What makes a better minibinder for phosphoribosyl-ATP pyrophosphatase

The target is phosphoribosyl-ATP pyrophosphatase from Methanomicrobiales.

Target sequence: MTDAKVFDELWQVICERAASESLEKSYVRHLLFHEKGIDKSLEKVGEEAVEFILAAKNGVSEKTVGEAADLIFHMMVALKAADVDFDLVEEELAVRRAGMHLHD

Starting binder sequence: SRREFLKKILNLLESYIADLAELAKIDPSYKELLEKFEKFEEKVYRRYKEGASKKEFKEILKEFPKLEDDFYDATSGAMHFAQ

The predicted pose of the binder on its target:
């Protein structure tokens, strides 16, 4: 729970921005309401995945952490664009972990 | 109305420009993007003050999202979580 707290908080921010009527600029809303629709969010996921791969391959730890955070963020926005709750991803991983337990 | 919508765009542009001005103090490579936003703001401000034809208004609506893309592409990473 404690280790996952920041991801749950991030998901809540994403949901709040998706529902917001705010007059202030918002990157989440820019991605979600882009004229390309979900394709904008999906493009960013692909882009950040490449940046993460390059950073990890080049062995630059600080950049790798940053690109990993960017990739995770954009995946969460893409889930929102696809109308898929992040909790379902957590549940899927929990199911897989339970399956691993059966082999112990 | 068109005028009300142009005012909303101007308010957003002021926010983008303020952020870019701060970034440009730290990293001068942002100066080109800042100038691009300032020129667009001048264009939108002129239409806000003088009025905009249907064609001029549609042109602004098409151009503004492209500038927003440029901003977020240039400022990726550090700015996303806060916004």
């Amino acid at each position: 729970m404690t280790d996952a707290k920041v991801f749950d908080e991030l998901w809540q921010v994403i949901c709040e921005r998706a529902a917001s009527e705010s007059l202030e600029k918002s990157y989440v809303r820019h991605l979600l309401f882009h004229e390309k629709g979900i394709d904008k969010s999906l493009e960013k996921v692909g882009e950040e995945a490449v940046e993460f791969i390059l950073a990890a391959k080049n062995g630059v730890s600080e950049k790798t952490v940053g690109e990993a955070a960017d990739l995770i963020f954009h995946m969460m926005v893409a889930l929102k664009a696809a109308d898929v709750d992040f909790d379902l991803v957590e549940e899927e991983l929990a199911v897989r972990r339970a399956g691993m337990h059966l082999h112990d | 109305s068109r005028r009300e919508f142009l005012k909303k765009i101007l308010n957003l542009l002021e926010s983008y420009i303020a952020d870019l001005a701060e970034l440009a103090k730290i990293d001068p490579s942002y100066k080109e993007l800042l100038e691009k936003f300032e020129k667009f703001e001048e264009k939108v401000y002129r239409r806000y003050k003088e009025g905009a034809s249907k064609k001029e208004f549609k042109e602004i609506l098409k151009e503004f999202p492209k500038l927003e893309d440029d901003f977020y592409d240039a400022t990726s990473g550090a700015m996303h979580f806060a916004q």

All structures here are computed rather than measured, so read every effect on binding as a prediction.

Trial 1. The binder takes glutamine in place of Pro65, tyrosine in place of Met79 and tyrosine in place of His80. Predicted affinity rises. In helix 3, Pro65 only grazed the target's His30, whereas Gln65 lies against His34 and Glu35 and hydrogen-bonds to the Glu35 backbone. In the binder's C-terminal tail, His80 rested on the target's Phe73; the longer Tyr80 also reaches Tyr27, Asp70 and His74, with a hydrogen bond to Asp70. Tyr79 adds little contact. Elsewhere, the binder's Phe5 and Leu12 settle on the target's Leu23, and Tyr72 bonds to its Ser26 backbone. No swap can be credited alone, and all three carry forward in the parent, the best design so far.

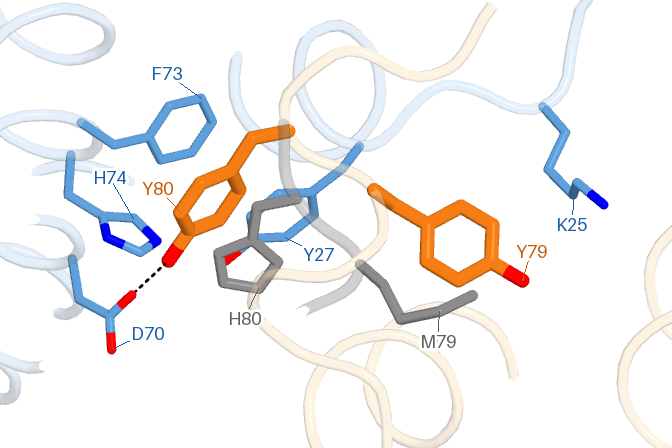
Tyrosines in place of His80 and Met79 near the target's Lys25, Tyr27, Asp70, Phe73 and His74, with old side chains gray, new ones orange and target residues blue. These views use one predicted model apiece and draw its polar contacts as dashes; the discussion ignores those that don't recur across predictions.

Trial 2. Valine in place of Leu12, in binder helix 1, is predicted to be neutral. The smaller side chain still covers the target's loop at Leu23, Glu24 and Lys25, which may explain the tolerance. The binder's Ser15 loses its hydrogen bond to Lys25, while Tyr72 gains one to the target's Tyr27 backbone. Leu12 stays.

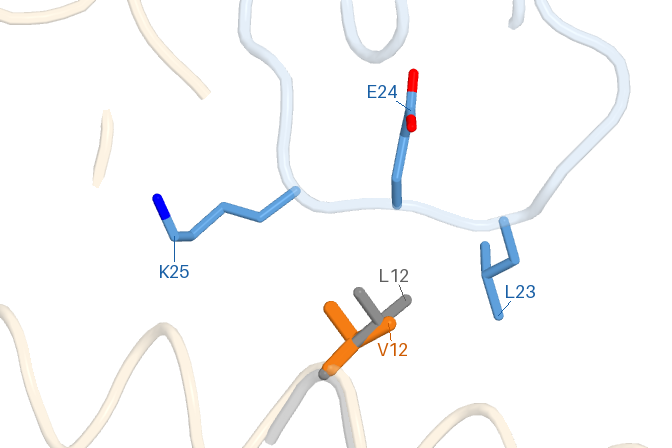
Valine in place of Leu12, beside the target's Leu23, Glu24 and Lys25.

Trial 3. With tryptophan in place of Asp19, histidine in place of Tyr72 and leucine in place of Ala82, predicted affinity falls sharply. The variant has no reliable modeled pose, so only the parent's contacts can guide us. There, Asp19 forms a salt bridge with the target's Lys25, Tyr72 lies against Tyr27 and His30, and the Ala82 backbone bonds to Arg17. Losing the charge pair or shrinking the ring could be responsible. The parent is kept.

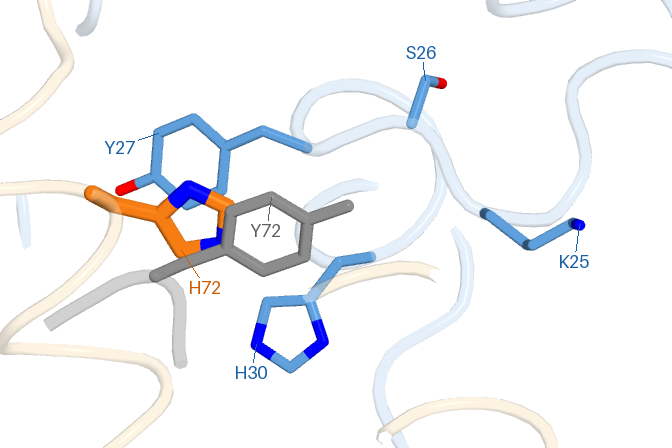
Histidine in place of Tyr72, with the target's Lys25, Ser26, Tyr27 and His30.

Trial 4. The swaps are methionine in place of Tyr72, asparagine in place of Tyr80 and tyrosine in place of Phe81. The design ranks far worse and cannot be placed with confidence. Two aromatic rings that contact the target's Tyr27 disappear, and a hydroxyl is added to a ring that sat against the greasy Val6 and Leu10. Each change is plausibly costly, but this trial cannot separate them.

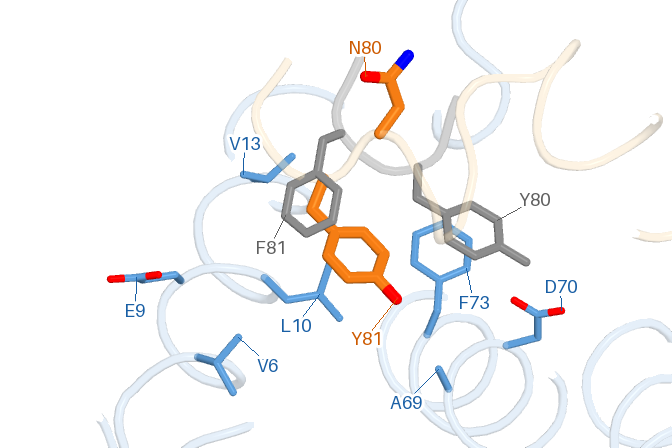
Tyrosine in place of Phe81 and asparagine in place of Tyr80, near the target's Val6, Leu10, Asp70 and Phe73.

Trial 5. Glycine in place of Asp19, arginine in place of Glu68 and glycine in place of Asp69 are together computed to be highly unfavorable. No dependable pose emerges. In the parent, Glu68 leans on the target's His30, and Asp69 hydrogen-bonds to His30 and His34 while pairing with Lys40. The swaps strip negative charge from a surface facing lysines and histidines, and glycine tends to destabilize helices; either effect could contribute.

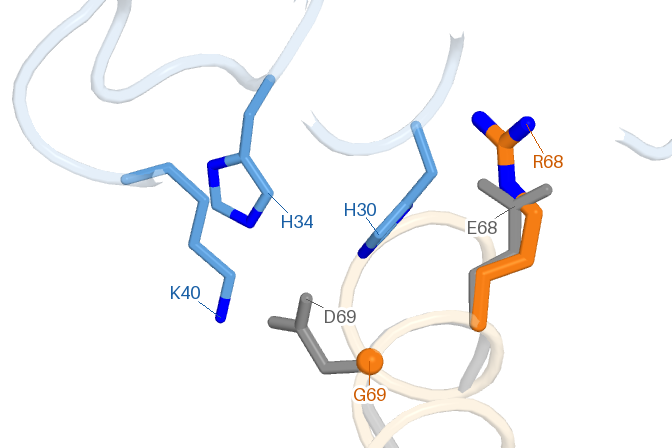
Glycine in place of Asp69 and arginine in place of Glu68, overlaid on the parent's pose by the target's His30, His34 and Lys40.

Trial 6. Arginine in place of Phe81 is predicted to diminish binding greatly. The parent's phenyl ring nestles against Val6 and Leu10 on a target helix, and the variant's position is uncertain. Since this swap comes alone, it suggests that a charged group is a poor match for that nonpolar patch.

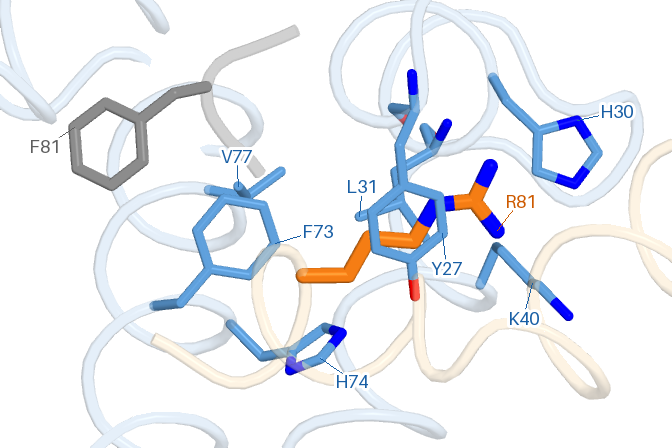
Arginine in place of Phe81, overlaid on the parent's pose, with target residues including Tyr27, Phe73, His74 and Val77.

Trial 7. With phenylalanine in place of Lys8, in helix 1, the binder ranks far worse. Lys8 only brushes the target's Leu23, yet the variant yields no trustworthy pose. The contacts do not explain so large an effect.

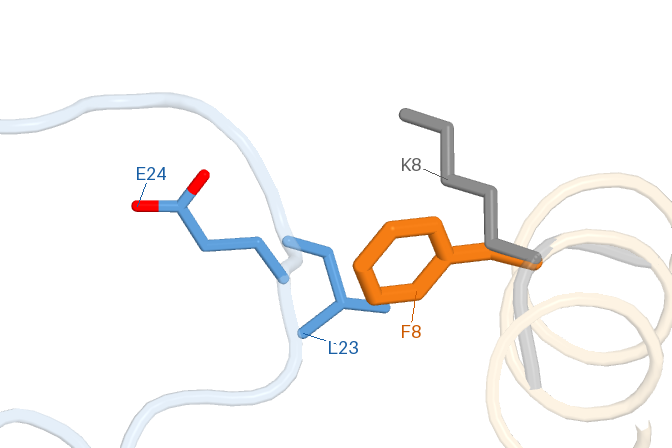
Phenylalanine in place of Lys8, overlaid on the parent's pose near the target's Leu23 and Glu24.

Trial 8. Leucine in place of Tyr80 lowers predicted affinity. Leu80 still meets the target's Phe73, but the contacts with Tyr27, Asp70 and His74 are gone, including the hydrogen bond to Asp70. Hydrophobicity alone seems insufficient at a site that offers both rings to rest against and a carboxylate to accept a hydroxyl's hydrogen bond. Tyr80 is retained.

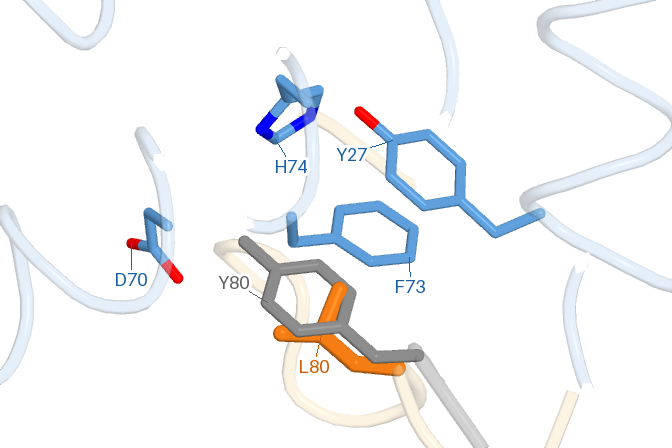
Leucine in place of Tyr80, among the target's Tyr27, Asp70, Phe73 and His74.

Trial 9. Phenylalanine in place of Tyr72 leaves predicted affinity about the same. The ring stays against the target's Tyr27 and His30 and touches Ser26, though the hydrogen bond to the Ser26 backbone is lost, as is the bond from the binder's Ala82 to Arg17. The ring therefore appears to matter more than its hydroxyl. The parent keeps Tyr72.

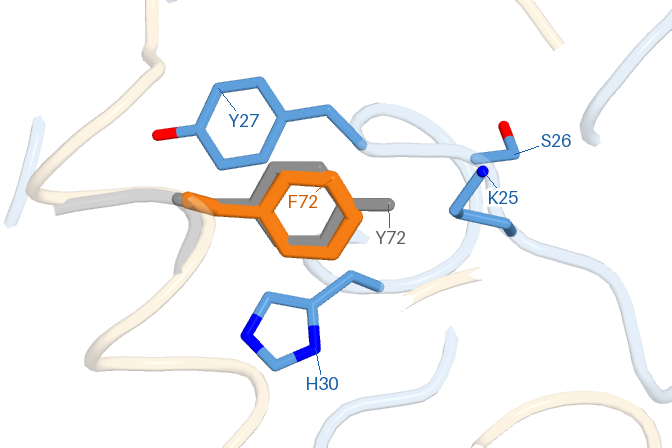
Phenylalanine in place of Tyr72, next to the target's Lys25, Ser26, Tyr27 and His30.

Trial 10. This variant has glutamine in place of Phe5, glutamate in place of Tyr79 and leucine in place of Phe81. The combination is predicted to be deleterious. The binder shifts, and position 5 leaves the target's Leu23 for Leu54 and a hydrogen bond to Asn58. Glu79, like the tyrosine before it, makes only glancing contact, and Leu81 finds no steady partner where Phe81 had Val6 and Leu10. The binder's Tyr80 also slips off the target's Tyr27. A loosened tail is a reasonable explanation, though no swap is isolated.

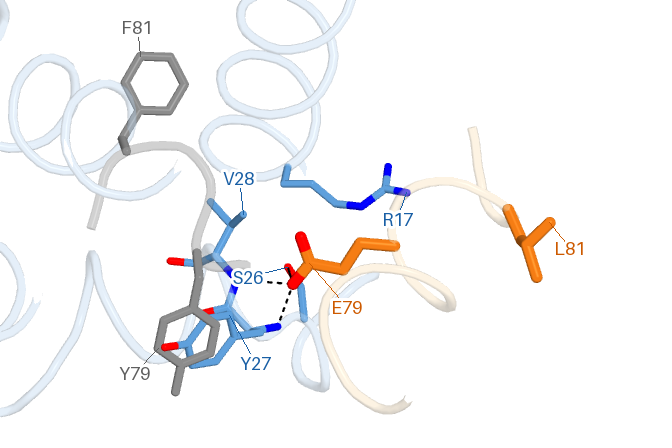
Leucine in place of Phe81 and glutamate in place of Tyr79 near the target's Arg17, Ser26, Tyr27 and Val28, with the parent overlaid on the variant's pose.

Trial 11. Tryptophan in place of Glu68, in helix 3, is computed to be strongly unfavorable. Glu68 lies against the target's His30 in the parent, and the variant has no convincing pose. The large indole might crowd the site, or the missing negative charge might matter; this swap changes both size and charge.

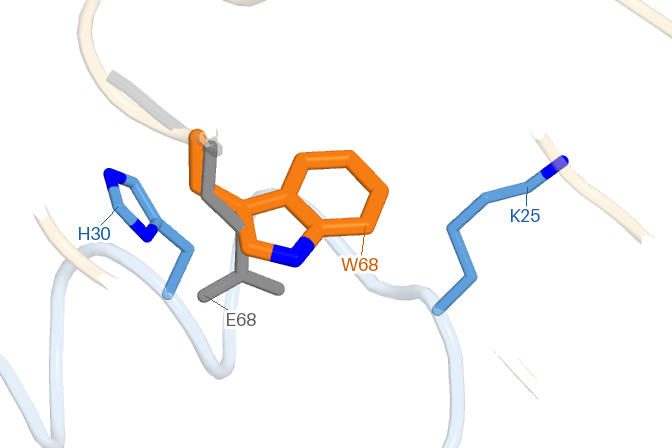
Tryptophan in place of Glu68, overlaid on the parent's pose by the target's Lys25 and His30.

Trial 12. Given phenylalanine in place of Leu12, alanine in place of Asp19 and asparagine in place of Tyr72, the design ranks far worse. Its placement is unresolved. All three original residues engage the target's stretch from Leu23 to His30. Added bulk at 12, the lost salt bridge to Lys25 and the missing ring at 72 are all possible causes.

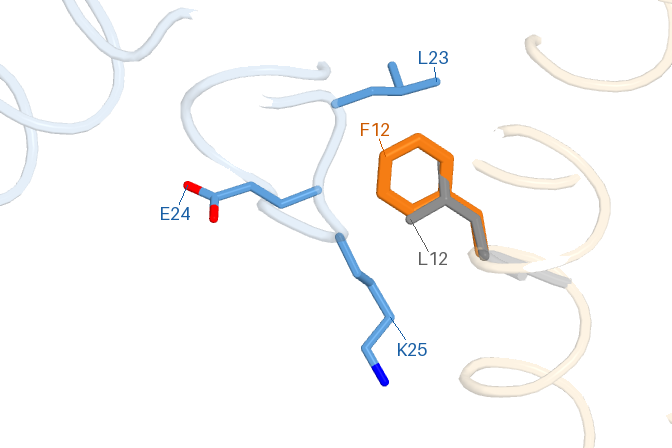
Phenylalanine in place of Leu12, overlaid on the parent's pose at the target's Leu23, Glu24 and Lys25.

Trial 13. Predicted affinity falls with leucine in place of Gln65. Leucine still touches the target's Glu35, but it leaves His34 and has no side-chain amide to bond to the Glu35 backbone. The pose shifts, and the binder's Phe5 and Leu12 lose Leu23. Glutamine's polar tip probably helps position helix 3 against this loop, and Gln65 stays.

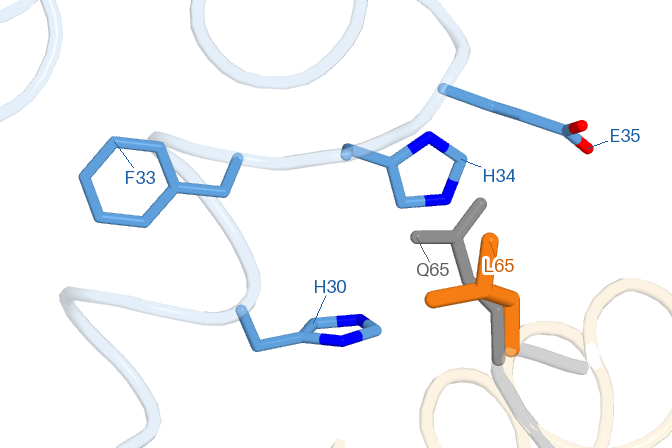
Leucine in place of Gln65, near the target's His30, Phe33, His34 and Glu35.

Trial 14. Methionine in place of Leu12, glutamine in place of Asp19 and glutamine in place of Asp69 are predicted to diminish binding severely. No pose is well supported. Glutamine can form hydrogen bonds, but it cannot reproduce the aspartates' salt bridges to the target's Lys25 and Lys40. That points toward charge, although the methionine's share is unknown.

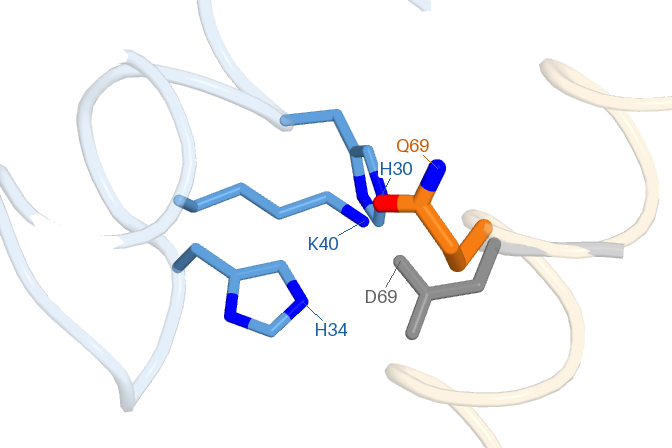
Glutamine in place of Asp69, overlaid on the parent's pose with the target's His30, His34 and Lys40.

Trial 15. The binder receives serine in place of Tyr72, asparagine in place of Asp73 and phenylalanine in place of Tyr80. Predicted affinity drops steeply, and the arrangement of the complex is uncertain. The swaps remove the ring lying on the target's Tyr27 and His30, a charge near Lys44, and the hydroxyl that bonds to Asp70. Phenylalanine is tolerated at 72 in trial 9, so serine's lack of a ring is one suspect.

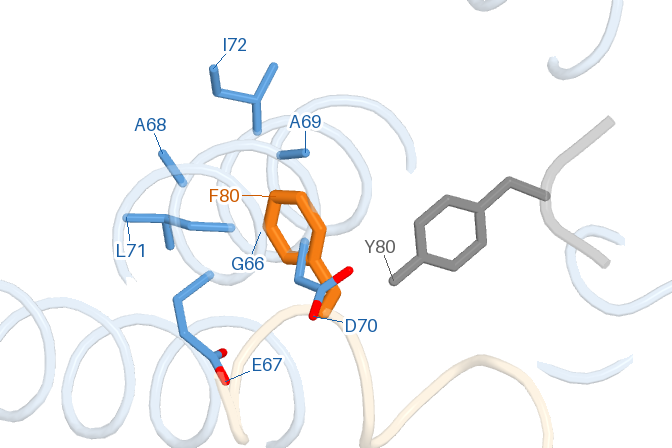
Phenylalanine in place of Tyr80, overlaid on the parent's pose along the target's Gly66 to Ile72, including Asp70.

Trial 16. Asparagine in place of Gln83, the binder's last residue, is predicted to boost binding greatly. Gln83 merely skimmed the target's Arg17, Lys25 and Ser26. Asn83, a methylene shorter, hydrogen-bonds to Arg17 and Glu24 and rests against Glu24. The binder's Phe81 backbone now bonds to Arg17 too, and Tyr79 settles on Lys25. The shorter amide seems to seat the tail well enough to outweigh the loss of the Phe5 and Leu12 contacts with Leu23 and the Tyr72 bond to Ser26. This variant becomes the parent.

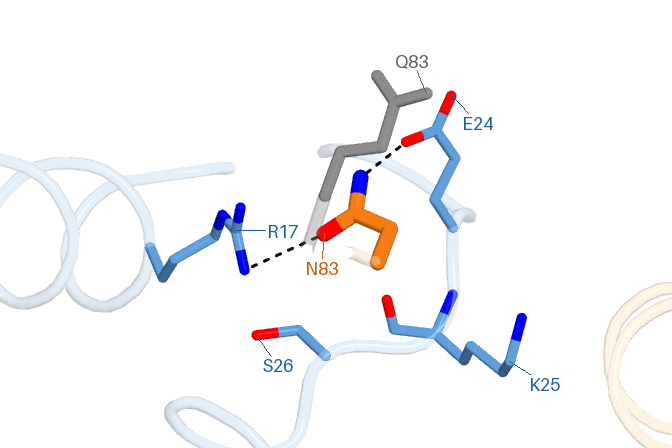
Asparagine in place of Gln83, with the target's Arg17, Glu24, Lys25 and Ser26.

Trial 17. With glutamine in place of Glu68, the design ranks far worse than the parent. Glu68's contact is with the target's His30, and the variant cannot be reliably positioned. Glutamine has nearly the same shape, so bulk cannot account for both this result and that of tryptophan. Loss of negative charge fits every swap tried here, although no salt bridge is modeled for Glu68.

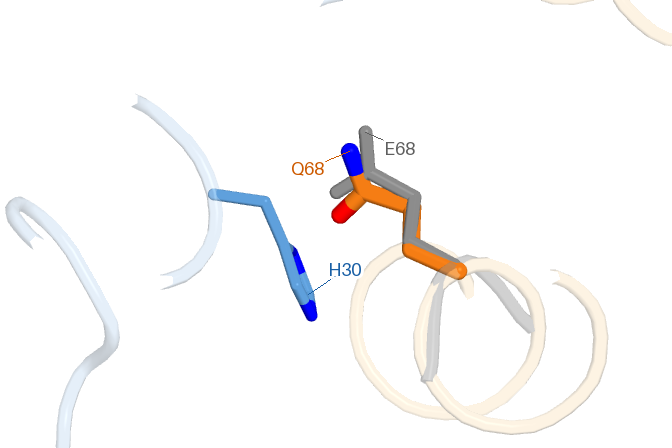
Glutamine in place of Glu68, overlaid on the parent's pose beside the target's His30.

Trial 18. Serine in place of Ala82 is predicted to be neutral. Both small tail residues make only light contact with the target's Arg17, and the hydroxyl apparently finds nothing useful to do. Ala82 remains.

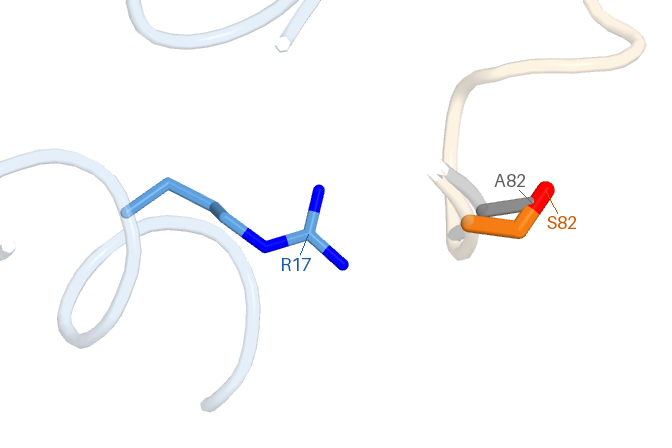
Serine in place of Ala82, near the target's Arg17.

Trial 19. Helix 1 takes valine in place of Leu12, aspartate in place of Ser15 and phenylalanine in place of Tyr16. The set is computed to be unfavorable. Val12 and Phe16 keep their contacts with the target's loop, and Val12 adds Leu23. Asp15 touches Lys25 but neither preserves serine's hydrogen bond nor forms a salt bridge. Farther away, the binder's Gln65 and Asn83 lose hydrogen bonds to His34 and Glu24, and Tyr79 leaves Lys25, although Phe5 and Tyr72 gain contacts. Valine alone is neutral in the earlier parent, which tentatively implicates positions 15 and 16.

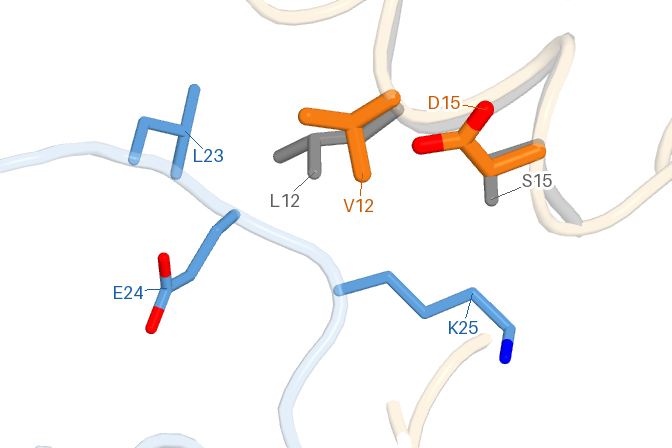
Valine in place of Leu12 and aspartate in place of Ser15, by the target's Leu23, Glu24 and Lys25.

The best design overall comes from trial 16 and carries Gln65, Tyr79, Tyr80 and Asn83. It ranks far better than the starting binder, and its interface is modeled with confidence.

Final binder sequence: SRREFLKKILNLLESYIADLAELAKIDPSYKELLEKFEKFEEKVYRRYKEGASKKEFKEILKEFQKLEDDFYDATSGAYYFAN

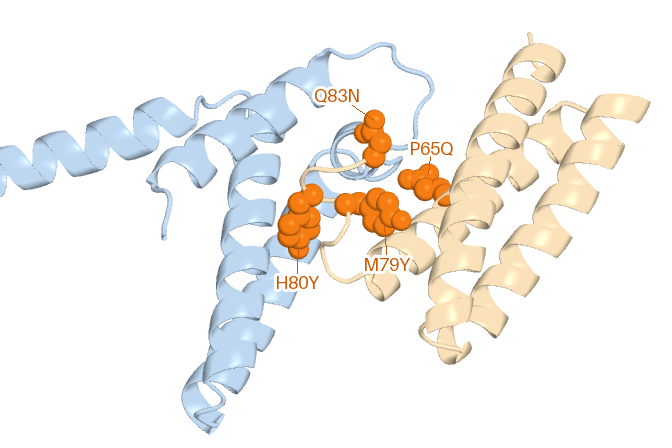
The whole final complex, with the target pale blue, the binder pale orange and side chains that differ from the start as orange spheres.

The predictions favor a binder that engages this target in three areas. On helix 1, Leu12, Ser15, Tyr16 and Asp19 gather around the target's Lys25, assisted by Phe71 from helix 3. Position 12 accepts leucine or valine. Aspartate at 19 supplies a salt bridge, though its importance is inferred only from combined swaps.

On helix 3, the predictions favor glutamine at 65 for the target's His34 and Glu35, glutamate at 68 beside His30, and tyrosine or phenylalanine at 72 against Tyr27 and His30. Asp69 and Asp73 complement the target's Lys40 and Lys44, but neither is tested alone.

In the tail, the preferred residues are tyrosine at 80 for the target's Asp70 and neighboring rings, phenylalanine at 81 for Leu10, and asparagine at 83 for Arg17 and Glu24. Position 82 takes alanine or serine.

The predictions argue against removing the charge at 68, placing arginine at 81 or phenylalanine at 8, and using leucine at 65 or 80, where it cannot supply the modeled hydrogen bonds.